User: What chemical problem does this site on the BolA family transcriptional regulator from Acetobacteraceae pose for a 70-residue minibinder?

The target: MAENERARRIEAILKEALAPEVVEIHDDSARHAHHAGTRELGGGGETHFNIMVISRRFNGMSRIARHRLVHDLLAQEFSSGLHALSLVLNDKV

The starting binder: DISIYYDEENGIVYIRDEDGNIFKASASESIAEYLIKRKNKLKLVPSDDGKFLYVLDEENDKGFILKKVQ

Here is the predicted structure of the unmutated complex.
């Protein structure tokens, strides 16, 4: 089954590029009483993720630069249906 | 001033920047409430091509990426 396949791809990309001490990825595509699928978004899930990454490779990078880096790393996911990211990007615990 | 609006029925948060550009993302109610509560502390930075918005809460080391509305 291809369940959470995007989450696995994102995790693999971040681990390879950032060698993180911590990576946590949660699919936050569910909405309370409402479902975006009724507006032809299809698929539903895996369009918004809450991601935490702790990596020493962020050391010396501005907060903007960290976000641009992660956005660029996940460019293919944004082209294939990833709708939004919520990010916590730290260089130490 | 920026504006933040939450479409509870569809689970979509909208942010209008100071230039009038509108960006959206799917969001839970708790994420939307957070953004609205923190509105005056957020730093908004468009991506180089202007198609995305980076929204940063530097005090809490938290950020979001939203997509421009067509």
């Amino acid at each position: 089954m291809a369940e959470n396949e995007r989450a696995r791809r994102i995790e693999a990309i971040l681990k390879e590029a950032l060698a993180p001490e911590v990576v946590e990825i949660h699919d936050d595509s569910a909405r309370h009483a409402h479902h975006a699928g009724t507006r032809e978004l299809g698929g539903g899930g895996e369009t918004h993720f809450n991601i935490m990454v702790i990596s020493r490779r962020f050391n010396g990078m501005s907060r903007i630069a960290r976000h641009r880096l992660v956005h660029d790393l996940l460019a293919q996911e944004f082209s294939s249906g990833l709708h939004a990211l919520s990010l916590v990007l730290n260089d130490k615990v | 001033d920026i504006s933040i609006y939450y479409d509870e029925e569809n689970g979509i948060v909208y942010i209008r920047d100071e230039d009038g550009n509108i960006f959206k993302a799917s969001a839970s109610e708790s994420i939307a409430e957070y953004l609205i509560k923190r509105k005056n502390k957020l730093k908004l930075v468009p991506s180089d091509d202007g198609k995305f918005l980076y929204v940063l809460d530097e005090e809490n080391d938290k950020g979001f990426i939203l997509k421009k509305v067509q």

Expert: The site joins a strand edge, which offers backbone hydrogen bonds, to a helical surface where greasy side chains mingle with arginines and histidines. A binder has to cover the nonpolar patches while accommodating their polar neighbours. All structures and binding outcomes here are computed, and none is measured.

User: Each mutant is compared with the baseline, the best design so far. Binder I65, on strand 6, rests against target H71, F78 and L87 and pairs its backbone with L85. Is binding better after I65L, or not?

Expert: Not. It's predicted to be far worse, and no reliable pose emerges. Leucine is just as greasy, so the fit probably depends on isoleucine's shape, with its strand-friendly branch beside the backbone.

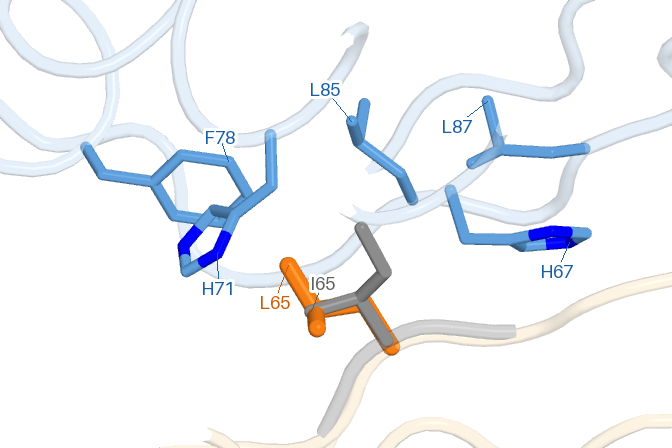
I65L laid onto the baseline pose near H71, F78 and L87, with the old side chain gray, the new one orange and target residues blue. In every panel, a dashed line is a polar contact in that particular model; only those that persist from model to model count as bonds in the text.

User: Binder L56, on strand 5, contacts target R63, I64 and H67. Might the L56I mutant be expected to bind more poorly?

Expert: No; binding should be similar. Isoleucine keeps those partners, and binder K43 now reaches target I64. This spot seems to accept either shape.

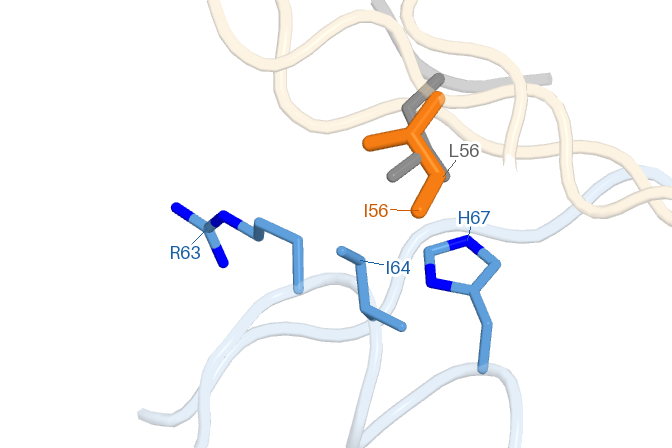
L56I beside target R63, I64 and H67.

User: Binder loop residue S28 grazes target D28 and H32. How does S28N affect the thermodynamic favourability of binding?

Expert: It's predicted to be essentially unaffected. Asparagine settles against H32, but one small polar group replacing another probably matters little here.

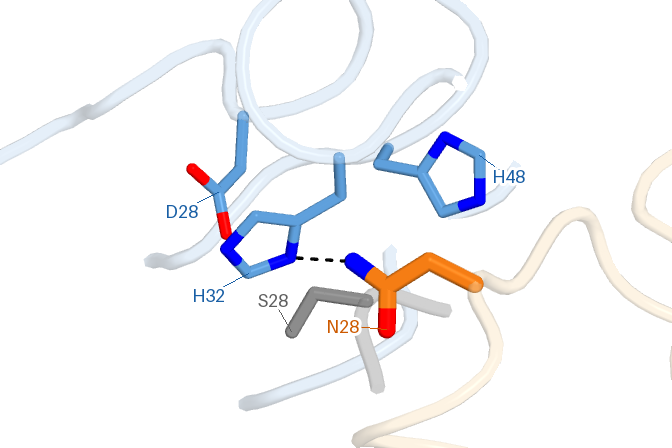
S28N with target D28, H32 and H48.

User: Back at binder L56, against target R63, I64 and H67: does L56R improve binding?

Expert: No, the prediction is far worse, with no dependable pose. Arginine likely spoils a nonpolar contact and brings positive charge close to R63.

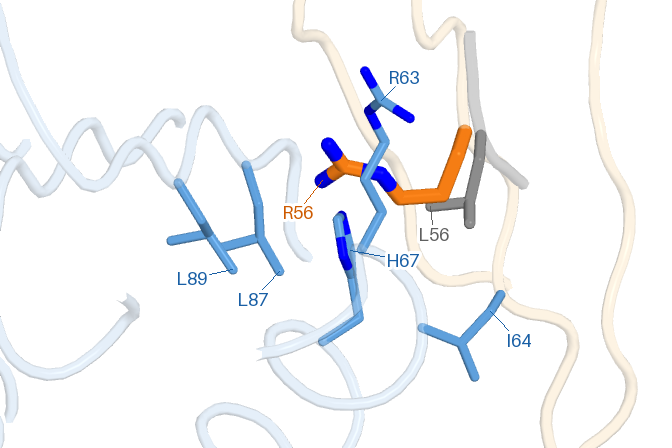
L56R laid onto the baseline pose near target R63, I64 and H67.

User: Binder N10 sits in a loop without a lasting target contact. Should we expect poorer binding from N10L?

Expert: No, about the same. Leucine lies against target A36 and G37, which may offer too little surface to matter.

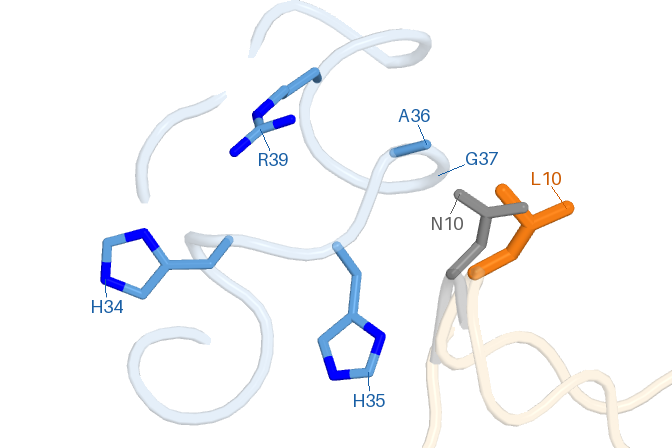
N10L near target H34, H35, A36, G37 and R39.

User: Binder loop residue E58 only brushes target R63. What does E58S do to the favourability of binding?

Expert: It goes down in the prediction, and the pose becomes uncertain. So light a contact hardly explains that, though glutamate may attract R63 from a distance.

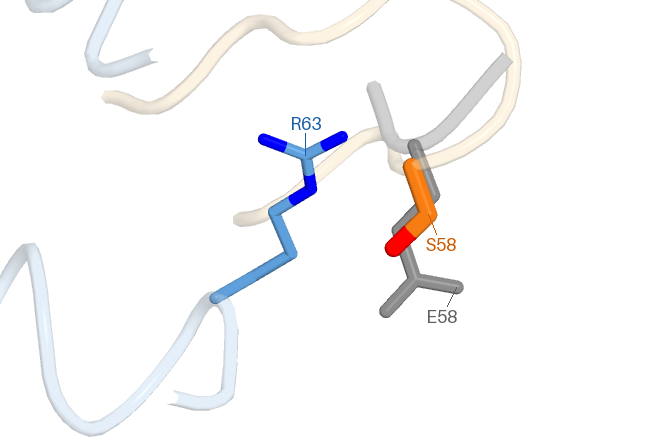
E58S beside target R63.

User: Binder E9, in a loop, skims target H34 and H35. Is binding better after E9K?

Expert: Not better; it's predicted to be unchanged. K9 forms a backbone hydrogen bond with target G37, but its charge appears unimportant.

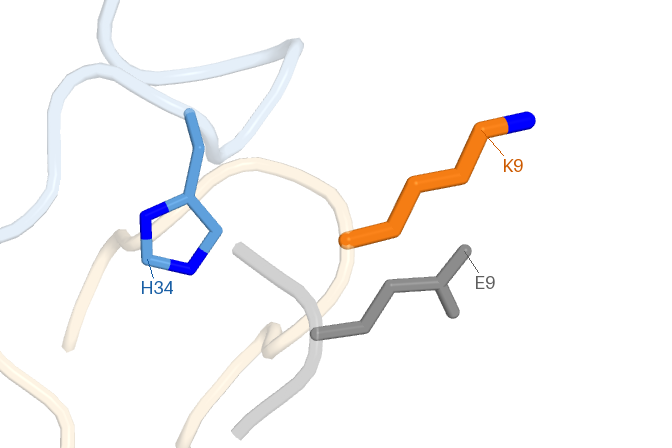
E9K near target H34.

User: Return to binder I65, nestled against target H71, F78 and L87. Might I65T bind more poorly?

Expert: Yes, poorer binding is expected, without a trustworthy pose. Threonine keeps the branch but is smaller and polar. Since leucine suffers even more, both shape and nonpolar bulk seem to count.

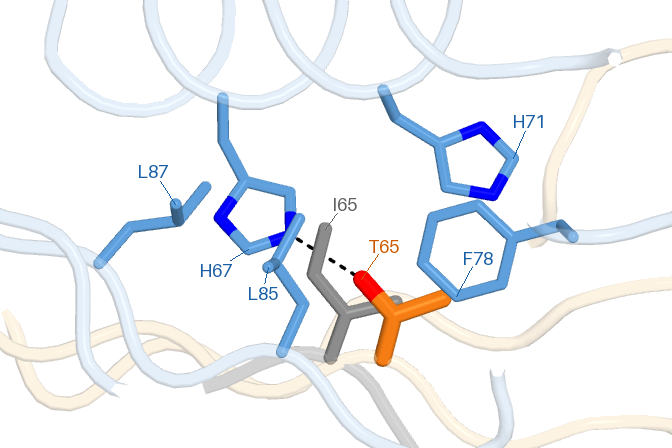
I65T among target H67, H71, F78, L85 and L87.

User: Binder D61, on strand 6, forms a salt bridge with target R63. How does D61E affect the energetics of binding?

Expert: They're predicted to stay about level. Glutamate keeps the bridge and also leans on R63, so either length of acid apparently serves.

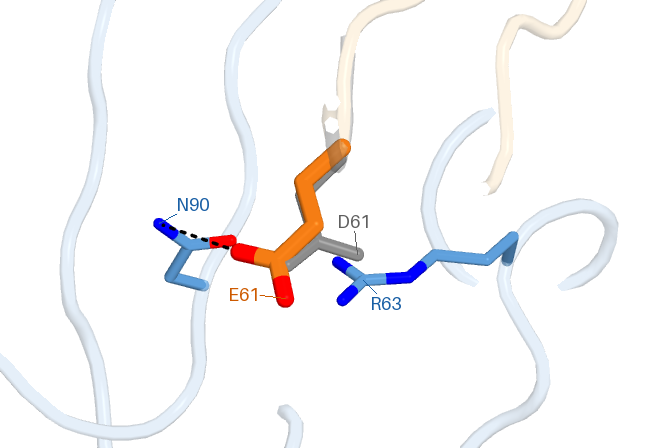
D61E with target R63 and N90.

User: Does binding improve if binder L56, next to target R63, I64 and H67, becomes tyrosine in L56Y?

Expert: No, it's predicted to worsen, and no pose is convincing. The ring may be too bulky for a space that suits leucine and isoleucine.

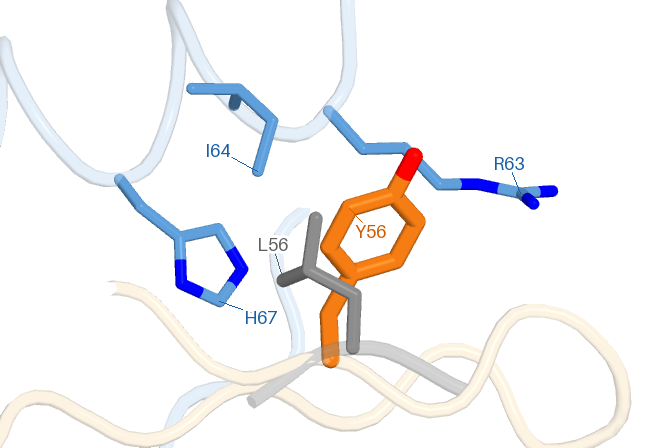
L56Y beside target R63, I64 and H67.

User: Binder Y54, on strand 5, lies across target H67, R68 and H71 and hydrogen-bonds to H71. Would you expect Y54D to bind less well?

Expert: Yes, weaker binding is expected, and the pose is unresolved. Aspartate might seem to suit R68, but it probably covers too little of the helix and is costly to bury.

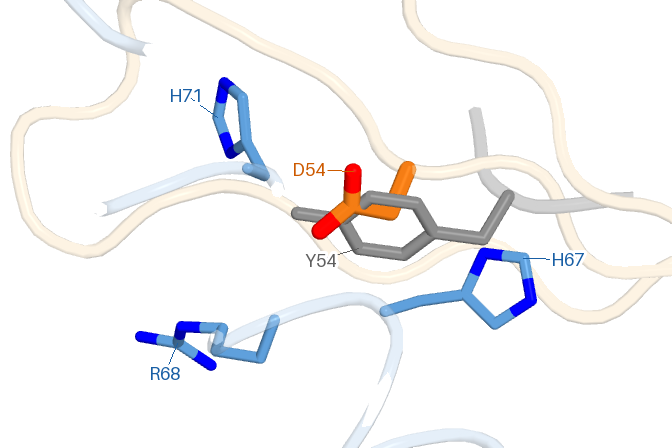
Y54D facing target H67, R68 and H71.

User: Binder G63, on strand 6, shares a backbone hydrogen bond with target L87. How does favourability respond to G63Y?

Expert: It drops sharply in the prediction, leaving no credible pose. A large ring where there was only hydrogen plausibly crowds the target and forces the paired strands apart.

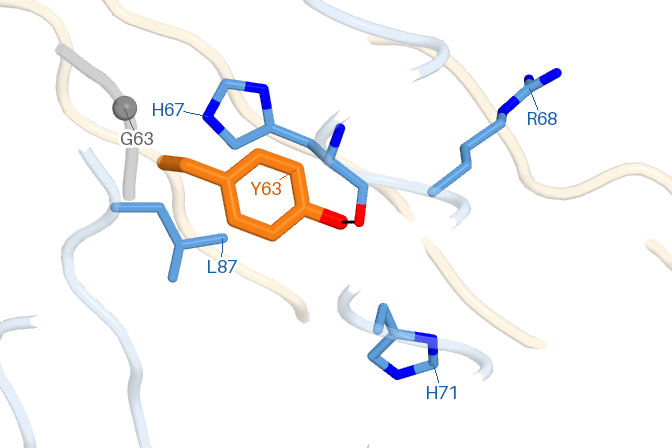
G63Y near target H67, R68, H71 and L87.

User: Binder V69, in the tail, has no steady hold on the target. Is binding better after V69A, or not?

Expert: Better, yes, as predicted, so V69A enters the baseline. Alanine makes no steady contact either. Binder I12 now meets target L41, but the contacts give no clear cause.

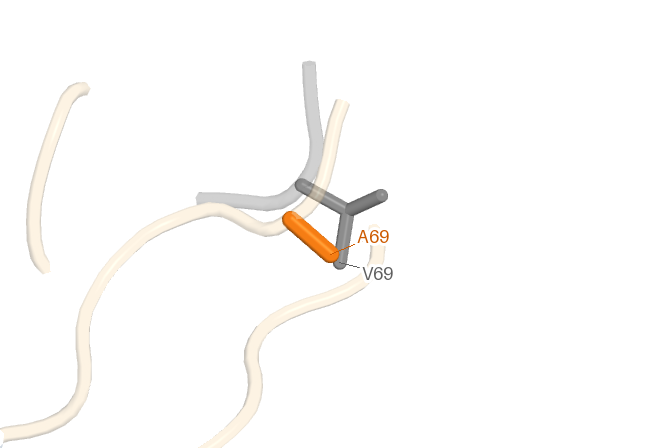
V69A, with no target residue close enough to draw.

User: Binder F64, on strand 6, rests on target S86. Might F64W be expected to bind more poorly?

Expert: Yes, much poorer binding is expected. Tryptophan touches target L85 and S86 and hydrogen-bonds to both, in L85's case through the backbone. Yet binder I12 leaves L41, and binder S26 and S28 lose hydrogen bonds to target T47 and D28. The bigger ring may disturb the wider fit.

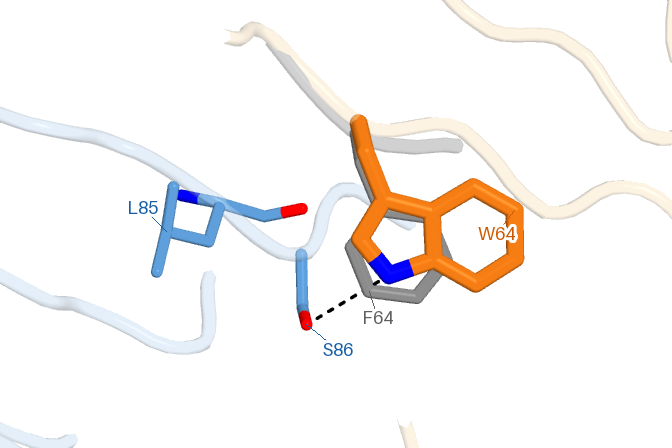
F64W against target L85 and S86.

User: Binder loop residue S47 has no consistent target partner. How is the favourability of binding affected by S47L?

Expert: It falls steeply in the prediction, with no secure pose. The contacts don't explain this; perhaps leucine distorts the loop or crowds the nearby target helix.

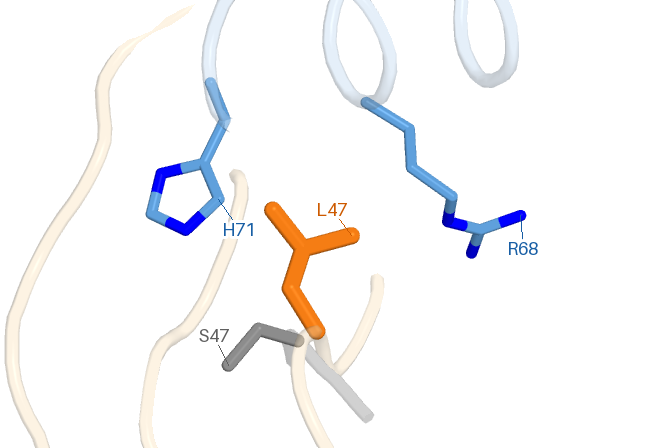
S47L near target R68 and H71.

User: Binder I31, on the helix, touches target D28 and H48. Does I31M improve binding?

Expert: Yes, a gain is predicted, and I31M is carried forward. Methionine keeps H48 but leaves D28, and binder S28 loses its hydrogen bond to D28. The flexible chain may fit H48 more comfortably.

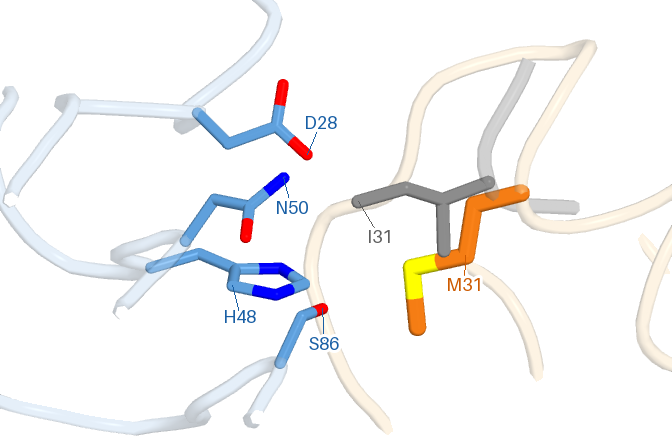
I31M with target D28, H48, N50 and S86.

User: In this baseline, binder E9 just grazes target H35. Might E9K weaken binding here?

Expert: No; it should be similar again. Lysine also only grazes H35, while the backbone of binder A27 gains a hydrogen bond to target H32. Charge still seems unimportant at this spot.

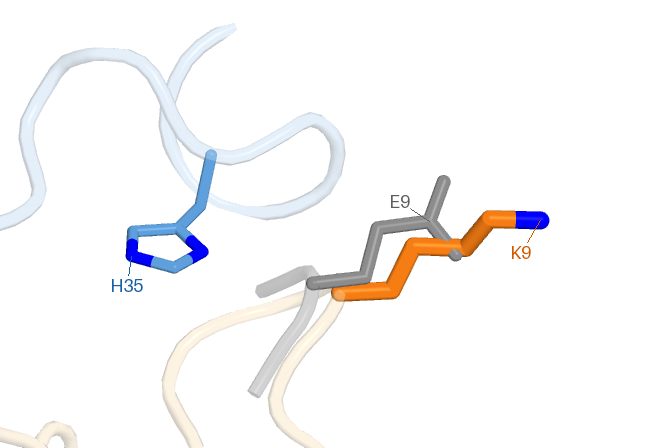
E9K near target H35.

User: Binder K24, on strand 3, contacts target L41. What happens to the favourability of binding with K24P?

Expert: It's predicted to rise greatly, and K24P joins the baseline. Proline has no steady target contact, but the pose shifts. Binder S26 trades its backbone hydrogen bond to target H48 for contact with H83, binder S28 touches H48 and hydrogen-bonds to D28, and binder L56 leaves R63. Proline's constrained backbone may favor this new seating.

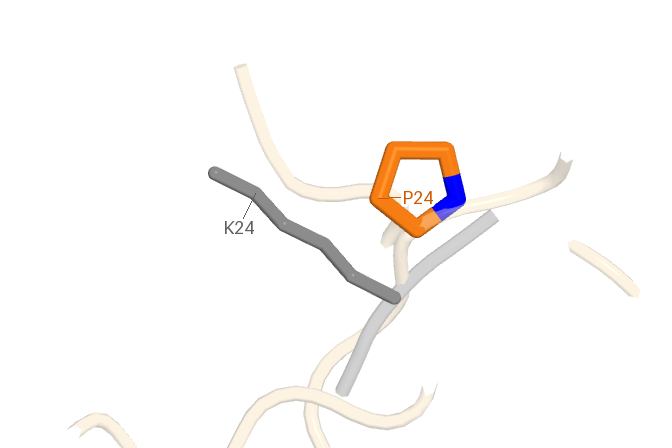
K24P, with the old binder laid onto the new pose and no target residue close enough to draw.

User: Binder Y54 now covers target I64, R68 and H71, still hydrogen-bonding to H71. Is binding better after Y54L?

Expert: Not better; it's predicted to be about the same, so tyrosine stays. Leucine contacts I64 and H67. Binder S26 gains hydrogen bonds to target H48 and H83, while binder L56 leaves I64 and I65 leaves H67. Given the aspartate result on the earlier baseline, nonpolar coverage seems more important than tyrosine's hydroxyl.

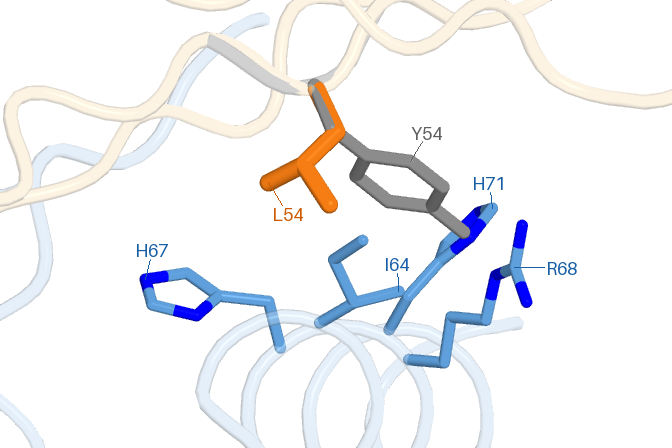
Y54L beside target I64, H67, R68 and H71.

User: Which design comes out best overall?

Expert: The one combining V69A, I31M and K24P. It is predicted to bind far better than the start, and its interface is modelled with confidence.

Its sequence: DISIYYDEENGIVYIRDEDGNIFPASASESMAEYLIKRKNKLKLVPSDDGKFLYVLDEENDKGFILKKAQ

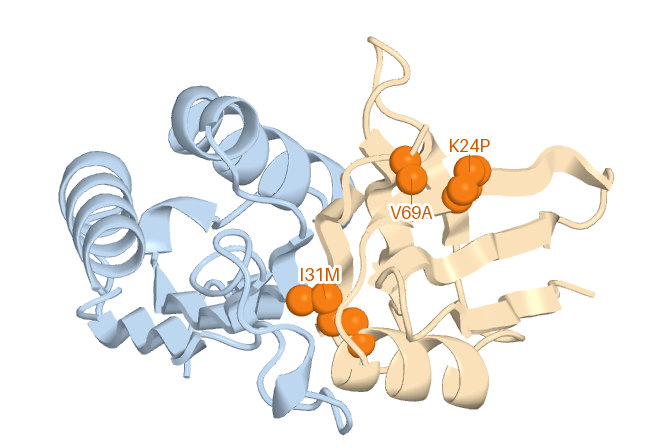
The final complex, with the target pale blue, the binder pale orange and the changed side chains as orange spheres.

User: What does this target want from a binder?

Expert: The predictions favor a strand that pairs with the target's edge, with binder G63, I65 and K67 bonding backbone to backbone with target L87, L85 and H83. They favor glycine at 63, phenylalanine over tryptophan at 64, and isoleucine at 65, against target H71, F78 and L87.

The target's helical surface suits nonpolar cover from binder V45, F52, tyrosine or leucine at 54, and leucine or isoleucine at 56. Target R63 is best met by an acid at binder 61, with E58 kept nearby. On the other flank, binder M31 rests on target H48, A84 and L85, while S28 and S30 hydrogen-bond to target D28. P24 and A69 appear to help indirectly.

The predictions argue against aspartate at binder 54, arginine or tyrosine at 56, leucine at 47, a ring at 63, and leucine or threonine at 65. New contacts from binder loop positions 9 and 10 bring no predicted benefit.